Designing a nanobody against a charged, mixed surface on a DUF6894 domain protein

The target is a DUF6894 domain-containing protein from the bacterium Microvirga, and the surface considered here poses an awkward chemical problem. Acids (D10, D17, E18, E19, E32, D39, D43) lie among bases (R3, R13, R35, R42), with only a few nonpolar residues, F6, F15, A36 and M40, between them. A binder has to answer charges of both signs and still find something greasy to bury. The binder is a nanobody, numbered sequentially along the chain shown; its contacts come from CDR2 (around positions 52 to 59) and CDR3 (around 99 to 111). Structures and verdicts on binding were both computed, never measured.

Target sequence: MPRYFFDTYDGERFFPDEEGQELEDTEAAKREAERALSDMARDGLPDGDQRSFIVSVRAEAGQVVLRAALSLVVEYPSRAQD

Starting nanobody: DVQLVESGGGLVQPGGSLRLSCAASGRTFSLAATGWFRQAPGKEREFVVAISKSGRTYDAVSLEGRFTISRDNAKNTVYLQINSLRPEDTAVYYCASKKSSIIVSPNIWGRADYWGQGTLVTVSS

The two are predicted to dock like this:
């Protein structure tokens, strides 16, 4: 089975995946990336109004085959009264 | 499925040492990482250390190297060695594991797939 590497960005730091996982195909890798984004958001959301999480999925040859992001943006339209 | 059972907790004196064990059973071949968390009374659960399938270790920056993780693959057991125990180390220590190889950061370990029931460590003041 192909091996995929999941490099992550948690809004402050970048963490390369040096181990990787064997997964059946890119759809399986996409599902793993989405789960990782959900986990980062659950554990790492700040009390602030903006945060972004990114997962880059690399194939064994080194090319990025997909990139997924999850962003939080909070807006206060009535407070902004500009 | 996977079961995790912690052992080795108890009452210890300040300055002492303790070794906790996390025995894994069931379909452990699917696990990519195992780690230790702790929860002191009235506080949120916090990450302590983890070890990946390849043996790379990750620890919380604030712990001053007093916590060492190791693994015995033949026994499917992960150990936490705690040295120079302090009263603030009093907590329930949990073993956790996950199927994903993704270890985002020491402070954002992600969702663990399996948790033990915990073992209490009490350091007398």
């Amino acid at each position: 089975m192909p091996r995929y590497f999941f490099d992550t960005y948690d809004g402050e730091r970048f963490f390369p995946d040096e181990e990787g996982q064997e997964l059946e195909d890119t759809e399986a890798a996409k599902r793993e990336a989405e789960r990782a984004l959900s986990d980062m958001a659950r554990d790492g959301l700040p009390d602030g109004d903006q945060r972004s999480f990114i997962v880059s999925v690399r194939a064994e040859a080194g090319q990025v085959v997909l990139r997924a992001a999850l962003s939080l943006v909070v807006e206060y339209p009535s407070r902004a009264q500009d | 499925d996977v079961q995790l059972v912690e052992s080795g907790g108890g009452l210890v004196q300040p300055g002492g040492s303790l070794r906790l064990s996390c025995a894994a059973s069931g379909r452990t071949f699917s696990l990519a990482a195992t780690g230790w968390f702790r929860q002191a009374p009235g506080k949120e659960r916090e990450f302590v250390v983890a070890i990946s399938k390849s043996g790379r270790t990750y620890d919380a920056v604030s712990l001053e190297g007093r916590f060492t993780i190791s693994r015995d693959n033949a026994k499917n057991t992960v150990y936490l060695q705690i040295n120079s125990l302090r009263p603030e180390d009093t907590a329930v220590y949990y073993c956790a594991s996950k199927k994903s190889s993704i270890i985002v950061s020491p402070n954002i370990w992600g969702r663990a797939d399996y948790w033990g029931q915990g073992t209490l460590v009490t350091v007398s003041s």

The starting design had no reliably predicted placement on the target, so its contacts could not be read. The opening variant carried two mutations, Y to W at position 58 in CDR2 and S to G at position 105 in CDR3. Together they were predicted to be beneficial, and this variant became the current lead. In its model W58 made no lasting contact with the target, and G105 only grazed target F15. Those contacts do not explain the gain, and the two mutations cannot be separated.

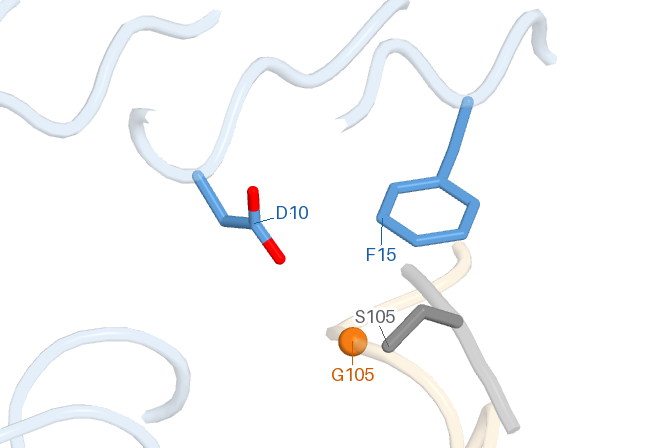
S105G in close-up, with the old side chain in gray, the new one in orange and target residues D10 and F15 in blue. Dashes in these pictures mark polar contacts in a single prediction; only those that persist from model to model count as bonds in the text.

The next variant changed two neighbors in CDR3, S to T at position 101 and I to H at position 102. In the lead, S101 hydrogen-bonded to target D17 and lay against E19 and G20, while I102 nestled against F6, E32 and A36. Predicted binding was greatly reduced, and the lead stayed as it was. The variant had no dependable pose, so its new contacts are unknown. One possible reason is that polar histidine suits the nonpolar surroundings of F6 and A36 less well than isoleucine.

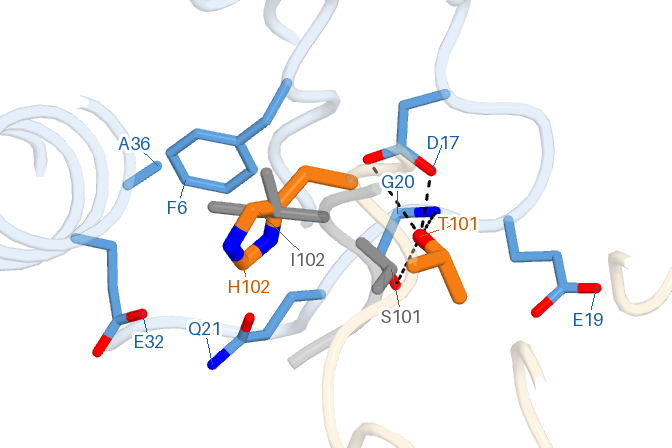
S101T and I102H in close-up, with target residues F6, D17, E19, G20, Q21, E32 and A36.

A single mutation in CDR2 followed, S to D at position 54. S54 had hydrogen-bonded to target E19 through both its backbone and its side chain. The change was disfavored by the calculation, by a plain margin, and was not kept. No trustworthy pose came with it, but a likely factor is the new negative charge placed beside E18 and E19.

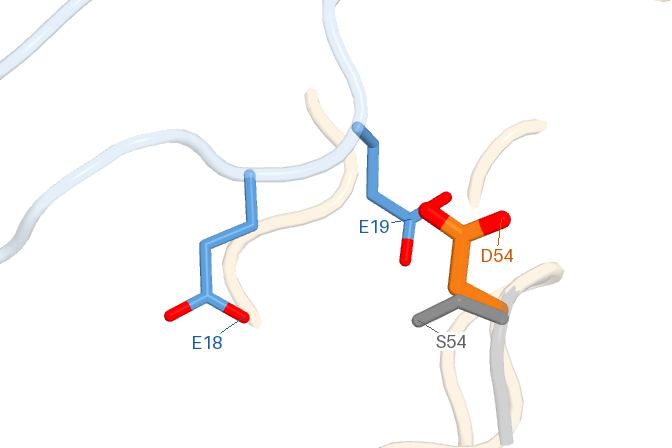
S54D in close-up, the variant laid onto the earlier design's pose, with target residues E18 and E19.

Three CDR3 mutations were then combined: K to Q at position 99, S to L at position 100 and V to Y at position 104. K99 had made only marginal contact with target Q21, S100 had hydrogen-bonded to Q21, and V104 had rested on M40. The combination was predicted to be strongly deleterious, and the lead was retained. Its placement was too uncertain to read. Leucine at 100 cannot replace the serine side chain's hydrogen bond, which may be part of the cost, though the three changes were not tested apart.

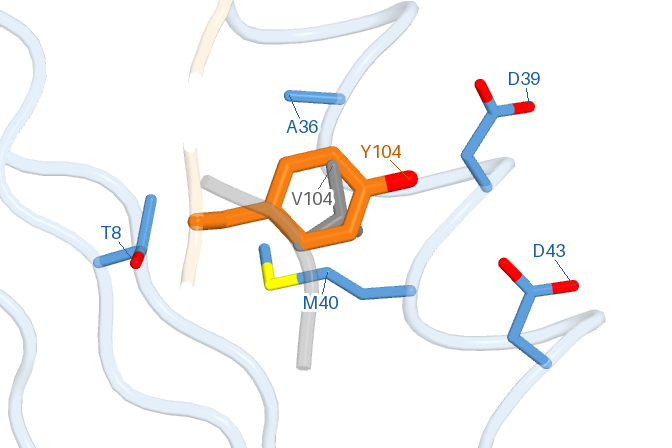
V104Y in close-up, with target residues T8, A36, D39, M40 and D43.

Another triple variant paired S to D at position 54 with I to L at position 102 and R to W at position 111. S54 and I102 had the contacts already described; R111 formed a salt bridge with target D39, although it also sat near the like-charged R35 and R42. Predicted binding was much reduced, and the lead did not change. Again there was no pose to rely on. Tryptophan carries no charge to pair with D39, a plausible contributor that this combination cannot isolate.

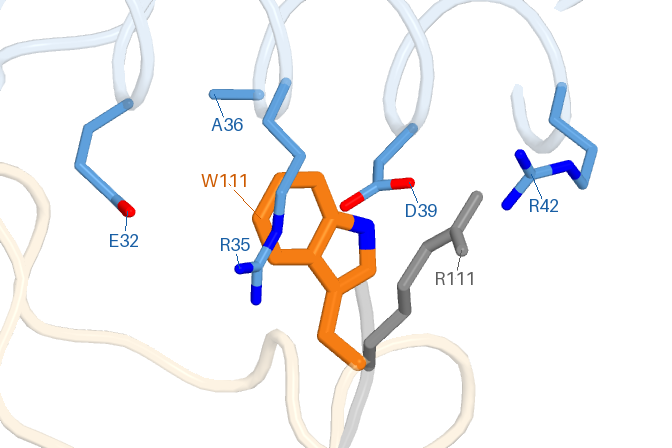
R111W in close-up, the variant laid onto the earlier design's pose, with target residues E32, R35, A36, D39 and R42.

The following variant carried S to T at position 52, R to S at position 56 and P to A at position 106. S52 had hydrogen-bonded to target E19 and lain against it, R56 had formed a salt bridge with E18, and P106 had made no lasting contact. This trio was strongly favored by the calculation and became the current lead. T52 now only brushed E19, and S56 exchanged its salt bridge for contact with F15. The backbone of A106 hydrogen-bonded to D43, N107 gained a hydrogen bond to R42, and R111 gained a salt bridge with E32 while moving clear of R42. Losing proline's rigid ring may have helped CDR3 settle, but the credit belongs to the three mutations jointly.

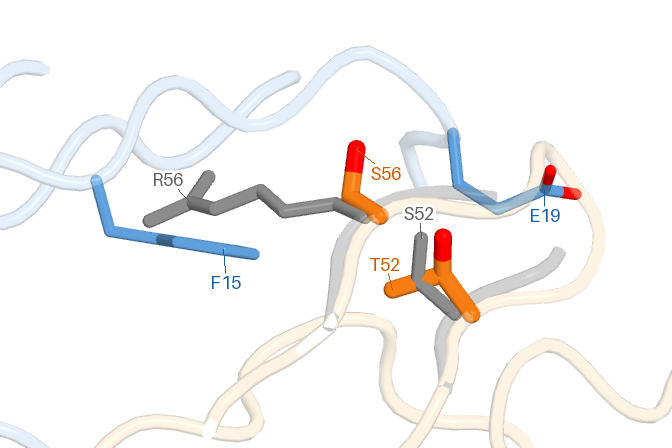
S52T and R56S in close-up, the old binder laid onto the new pose, with target residues F15 and E19.

N to L at position 107 was tried alone. N107 lay against target D39, R42 and D43, with side-chain hydrogen bonds to R42 and D43 and a backbone hydrogen bond to D43. Predicted binding fell sharply, and N107 stayed. The variant's pose was not dependable. Leucine is close to asparagine in size but cannot form side-chain hydrogen bonds, which probably matters beside so many charged groups.

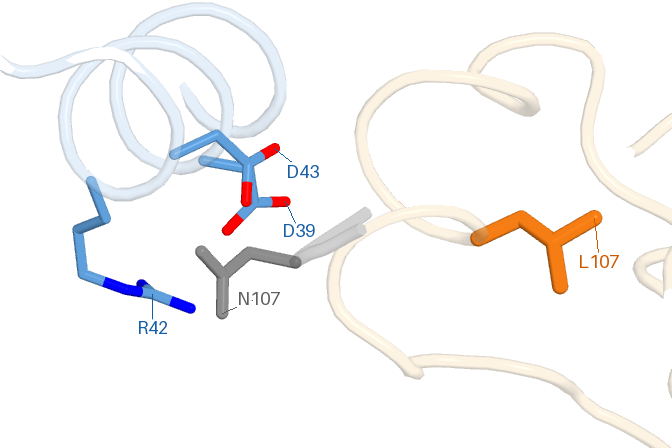
N107L in close-up, the variant laid onto the earlier design's pose, with target residues D39, R42 and D43.

G to K at position 110, also in CDR3, changed a residue with no lasting target contact. The mutation was predicted to be beneficial, and K110 entered the current lead. Yet the lysine made no lasting contact either, and N107 lost its hydrogen bond to R42. The contacts therefore do not explain the improvement.

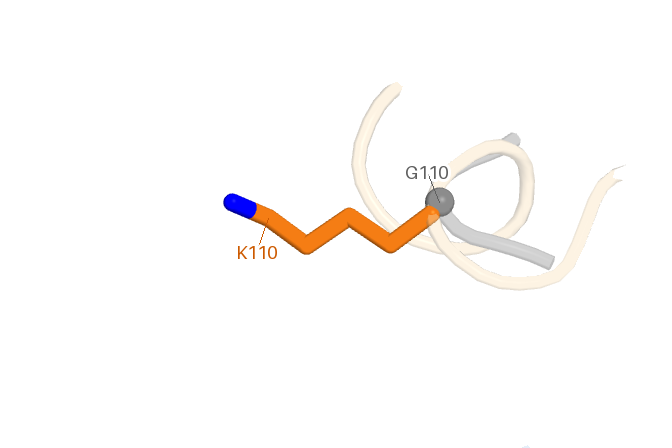
G110K in close-up, with no target residue close enough to be drawn.

Position 107 was revisited with N to F. In the new lead N107 lay against target D39 and D43 and hydrogen-bonded to D43 through both side chain and backbone. The variant was predicted to be strongly deleterious and was set aside. F107 kept only its packing against D43, and S100 elsewhere lost a hydrogen bond to E32. As with leucine, the side chain could no longer hydrogen-bond to D43, which is the likeliest reason.

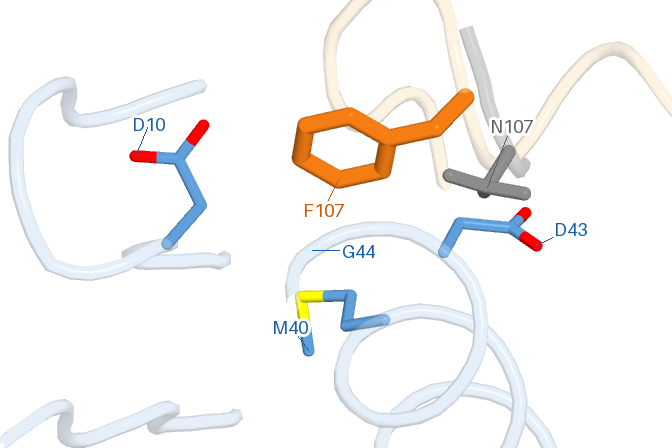
N107F in close-up, the old binder laid onto the new pose, with target residues D10, M40, D43 and G44.

Next came W to Y at position 58 together with I to L at position 103. W58 now covered target D10, R13 and F15, and I103 also lay against F15. The calculation strongly disfavored the pair, so both original residues remained. Y58 still met R13 and F15 but lost D10, L103 kept F15, and T52 gained packing against E19. Tyrosine's smaller ring system may cover less of this patch, although the leucine could share the blame.

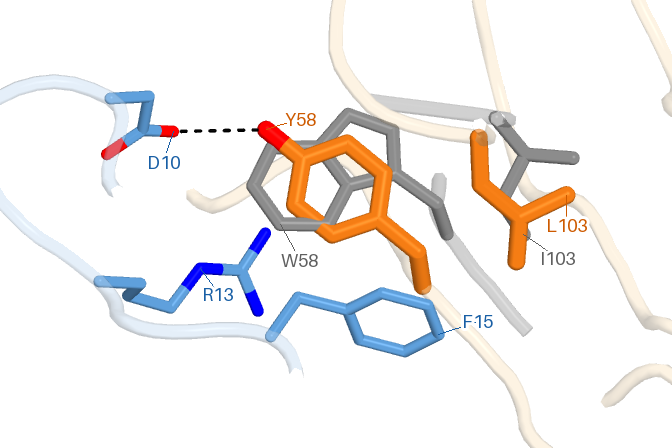
W58Y and I103L in close-up, with target residues D10, R13 and F15.

W to H at position 58 tested a smaller, more polar ring in the same place, over target D10, R13 and F15. Predicted binding was greatly reduced, and W58 was kept. H58 had no lasting contact with the target, and S56 lost its packing against F15. T52 and S54 gained contacts with E19, evidently without compensating. Histidine is probably too small and too polar to do the tryptophan's work.

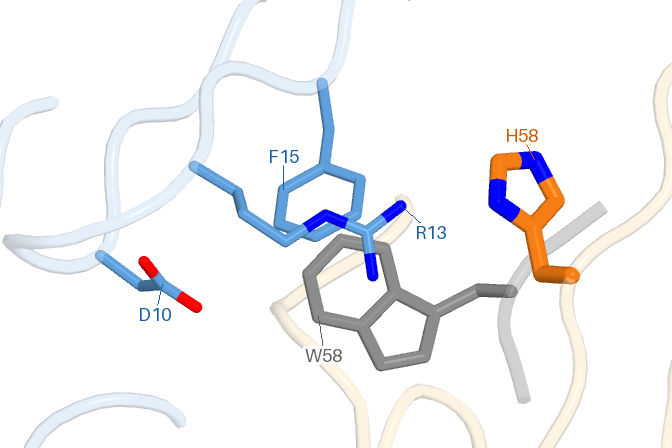
W58H in close-up, with target residues D10, R13 and F15.

D to Y at position 59 was paired with S to T at position 101. D59 was only just within reach of target R13; S101 hydrogen-bonded to D17 and lay against E19 and G20. The pair was predicted to be deleterious, plainly rather than drastically, and was not adopted. The backbone of Y59 hydrogen-bonded to R13, T101 kept its contacts and added a hydrogen bond to Q21, and T52 reached F15, while S100 lost its hydrogen bond to E32. Removing a negative charge near R13 may have counted against the variant, but the pairing leaves that open.

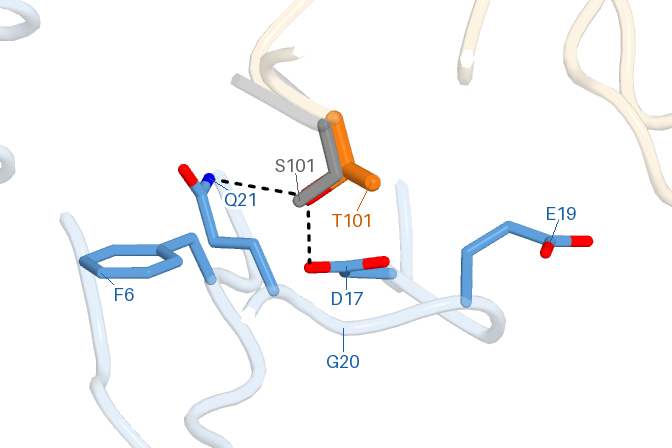
S101T in close-up, with target residues F6, D17, E19, G20 and Q21.

A broader variant combined S to R at position 54, W to Q at position 58 and S to H at position 101. These residues had offered, in turn, a backbone hydrogen bond to target E19, the cover over D10, R13 and F15, and the contacts with D17, E19 and G20. Predicted binding was far lower, and the lead stood. No reliable pose emerged. Glutamine lacks an aromatic surface to cover F15, one likely weakness among three changes.

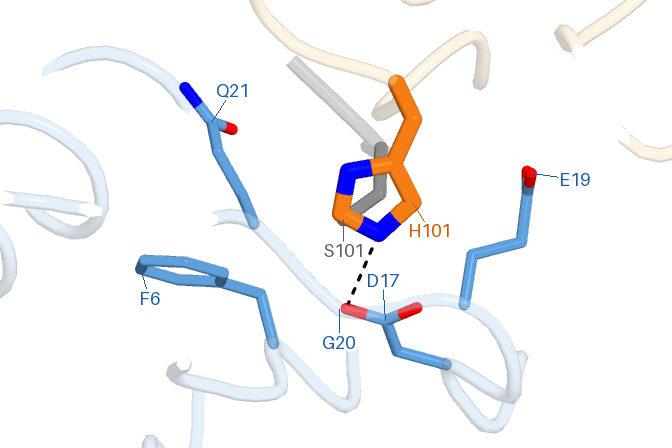
S101H in close-up, with target residues F6, D17, E19, G20 and Q21.

T to S at position 52 was then joined with G to S at position 105. T52 only skimmed target E19, and G105 had a similarly slight contact with D43. The pair was disfavored by a plain margin and was not carried forward. S52 lost its contact, whereas S105 hydrogen-bonded to D43 and to the backbone of D39 and lay against M40. More contacts thus accompanied a poorer prediction, and the contact pattern does not say why.

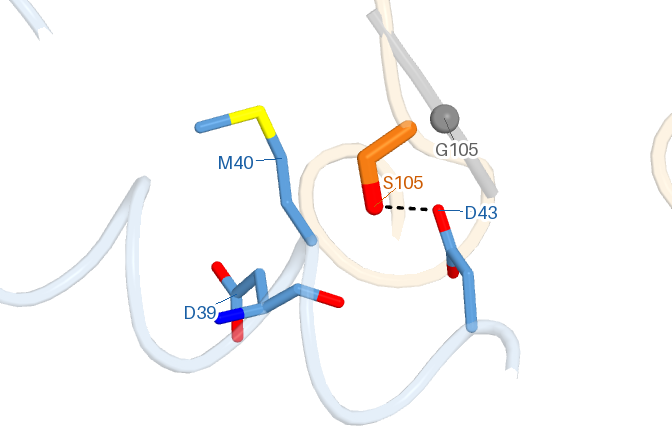
G105S in close-up, with target residues D39, M40 and D43.

W to L at position 58 asked whether a purely aliphatic side chain could stand in for the ring over target D10, R13 and F15. The calculation put this variant far below the lead, and W58 remained. L58 held on to F15 alone. Its smaller, nonaromatic side chain probably cannot span the patch as tryptophan does.

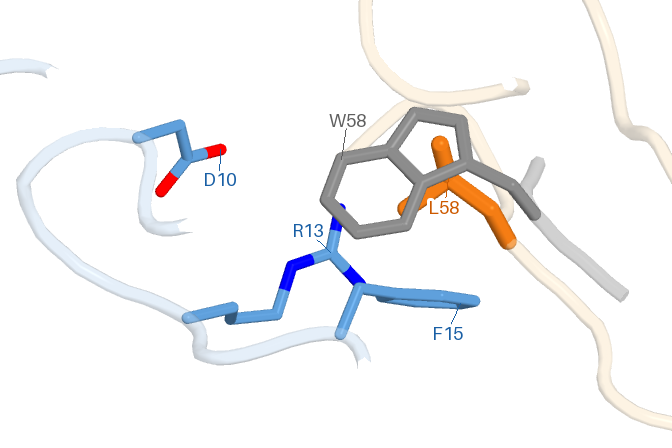
W58L in close-up, with target residues D10, F15 and R13.

V to R at position 104 put a long, charged side chain where valine had lain against target F15 and M40. Predicted binding dropped by a large margin, and V104 was retained. R104 still met F15 but lost M40 and came near R13. S54 gained a hydrogen bond to E19; in exchange, W58 lost F15, S100 its hydrogen bond to E32, and I102 its packing against E32. Repulsion between R104 and R13 is a likely part of the problem.

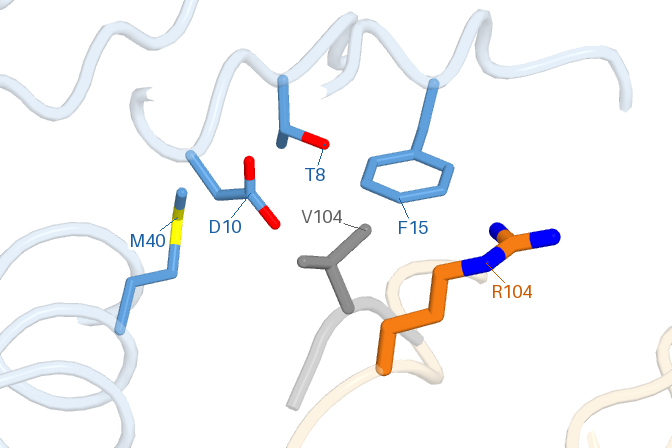
V104R in close-up, with target residues T8, D10, F15 and M40.

Two neighbors in CDR2 changed together, K to R at position 53 and S to D at position 54. K53 had lain against target E19, and the backbone of S54 had hydrogen-bonded to the same residue. The pair was predicted to be beneficial and became the current lead. R53 formed a salt bridge with E19, though it also approached R3. D54 kept its backbone hydrogen bond and lay against E18 and E19 despite the like charge, and T52 also packed against E19. R53's positive charge may offset the acid at 54, which had been disfavored alone in an earlier lead.

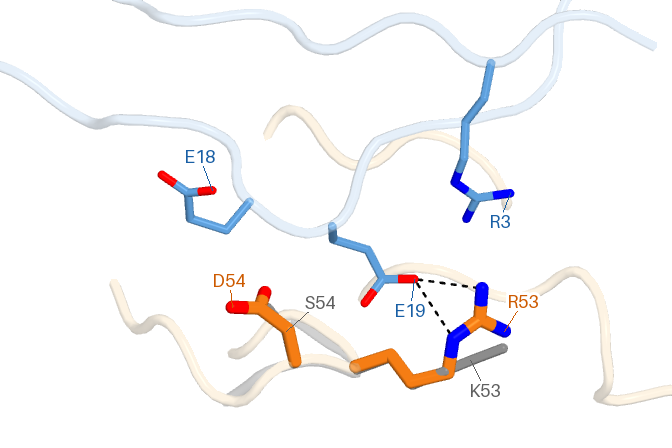
K53R and S54D in close-up, with target residues R3, E18 and E19.

S to H at position 101 was also tried by itself on this lead, where S101 hydrogen-bonded to target D17 and lay against E19 and G20. Predicted binding was sharply reduced, and the serine stayed. H101 hydrogen-bonded to E19 and to the backbone of G20 and packed against E19, G20 and Q21, but lost D17. Nearby, T52 lost its packing against E19, D54 its packing against E18, and R53 moved away from R3. The bulkier ring probably disturbed the CDR2 contacts beside it.

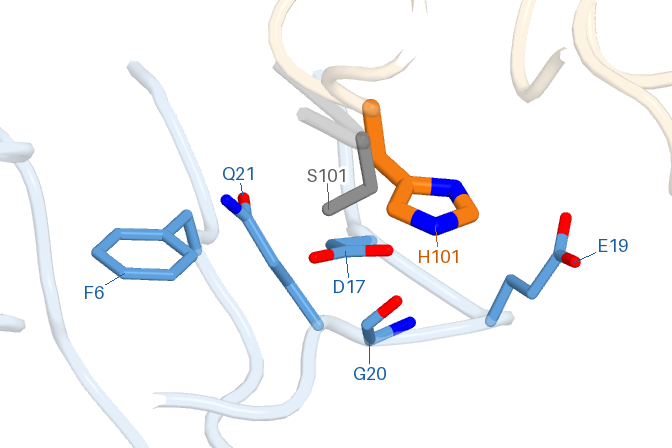
S101H in close-up, with target residues F6, D17, E19, G20 and Q21.

The overall best design was therefore the variant that added R53 and D54. Relative to the start it carried S52T, K53R, S54D, R56S, Y58W, S105G, P106A and G110K. It was predicted to be far better than the starting nanobody, with a confidently modelled interface.

Final nanobody: DVQLVESGGGLVQPGGSLRLSCAASGRTFSLAATGWFRQAPGKEREFVVAITRDGSTWDAVSLEGRFTISRDNAKNTVYLQINSLRPEDTAVYYCASKKSSIIVGANIWKRADYWGQGTLVTVSS

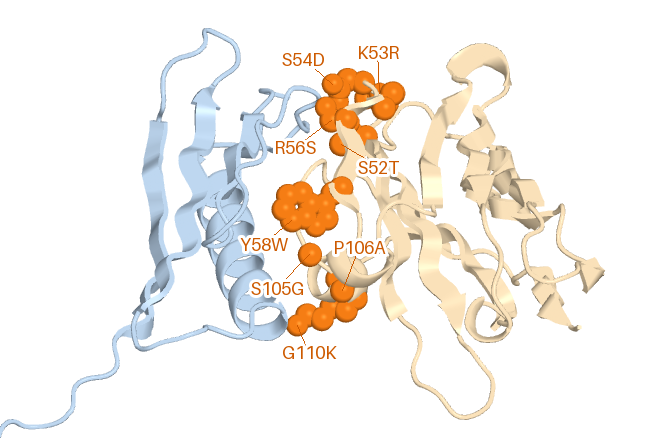
The whole final complex, with the target in pale blue, the binder in pale orange and the side chains that differ from the start as orange spheres.

What the predictions favor is a nanobody that answers each part of this surface in kind. Over target D10, R13 and F15 they favor a large aromatic at position 58, specifically tryptophan: histidine and leucine each failed alone, and tyrosine did so alongside another change. Near D39 and D43 they favor asparagine at 107, where neither leucine nor phenylalanine sufficed. A small serine at 101 fits beside D17, E19 and G20; histidine was strongly disfavored, while threonine was tested only in company. At 104, a modest nonpolar residue suits F15 and M40, and a positive charge near R13 is best avoided.

Other lessons are less certain. Isoleucines at 102 and 103 meet nonpolar surface, but their replacements were never tested alone. R111, which pairs with E32 and D39, likewise lacks a clean test. Arginine at 53 with aspartate at 54 is favored beside E18 and E19, whereas the acid without that arginine was not. T52, S56 and A106 earned their place as a group, and K110 helped for reasons the contacts do not show. Nor is a longer list of contacts a safe guide, since serine at 105 and histidine at 101 both added hydrogen bonds in variants that were predicted to bind less well.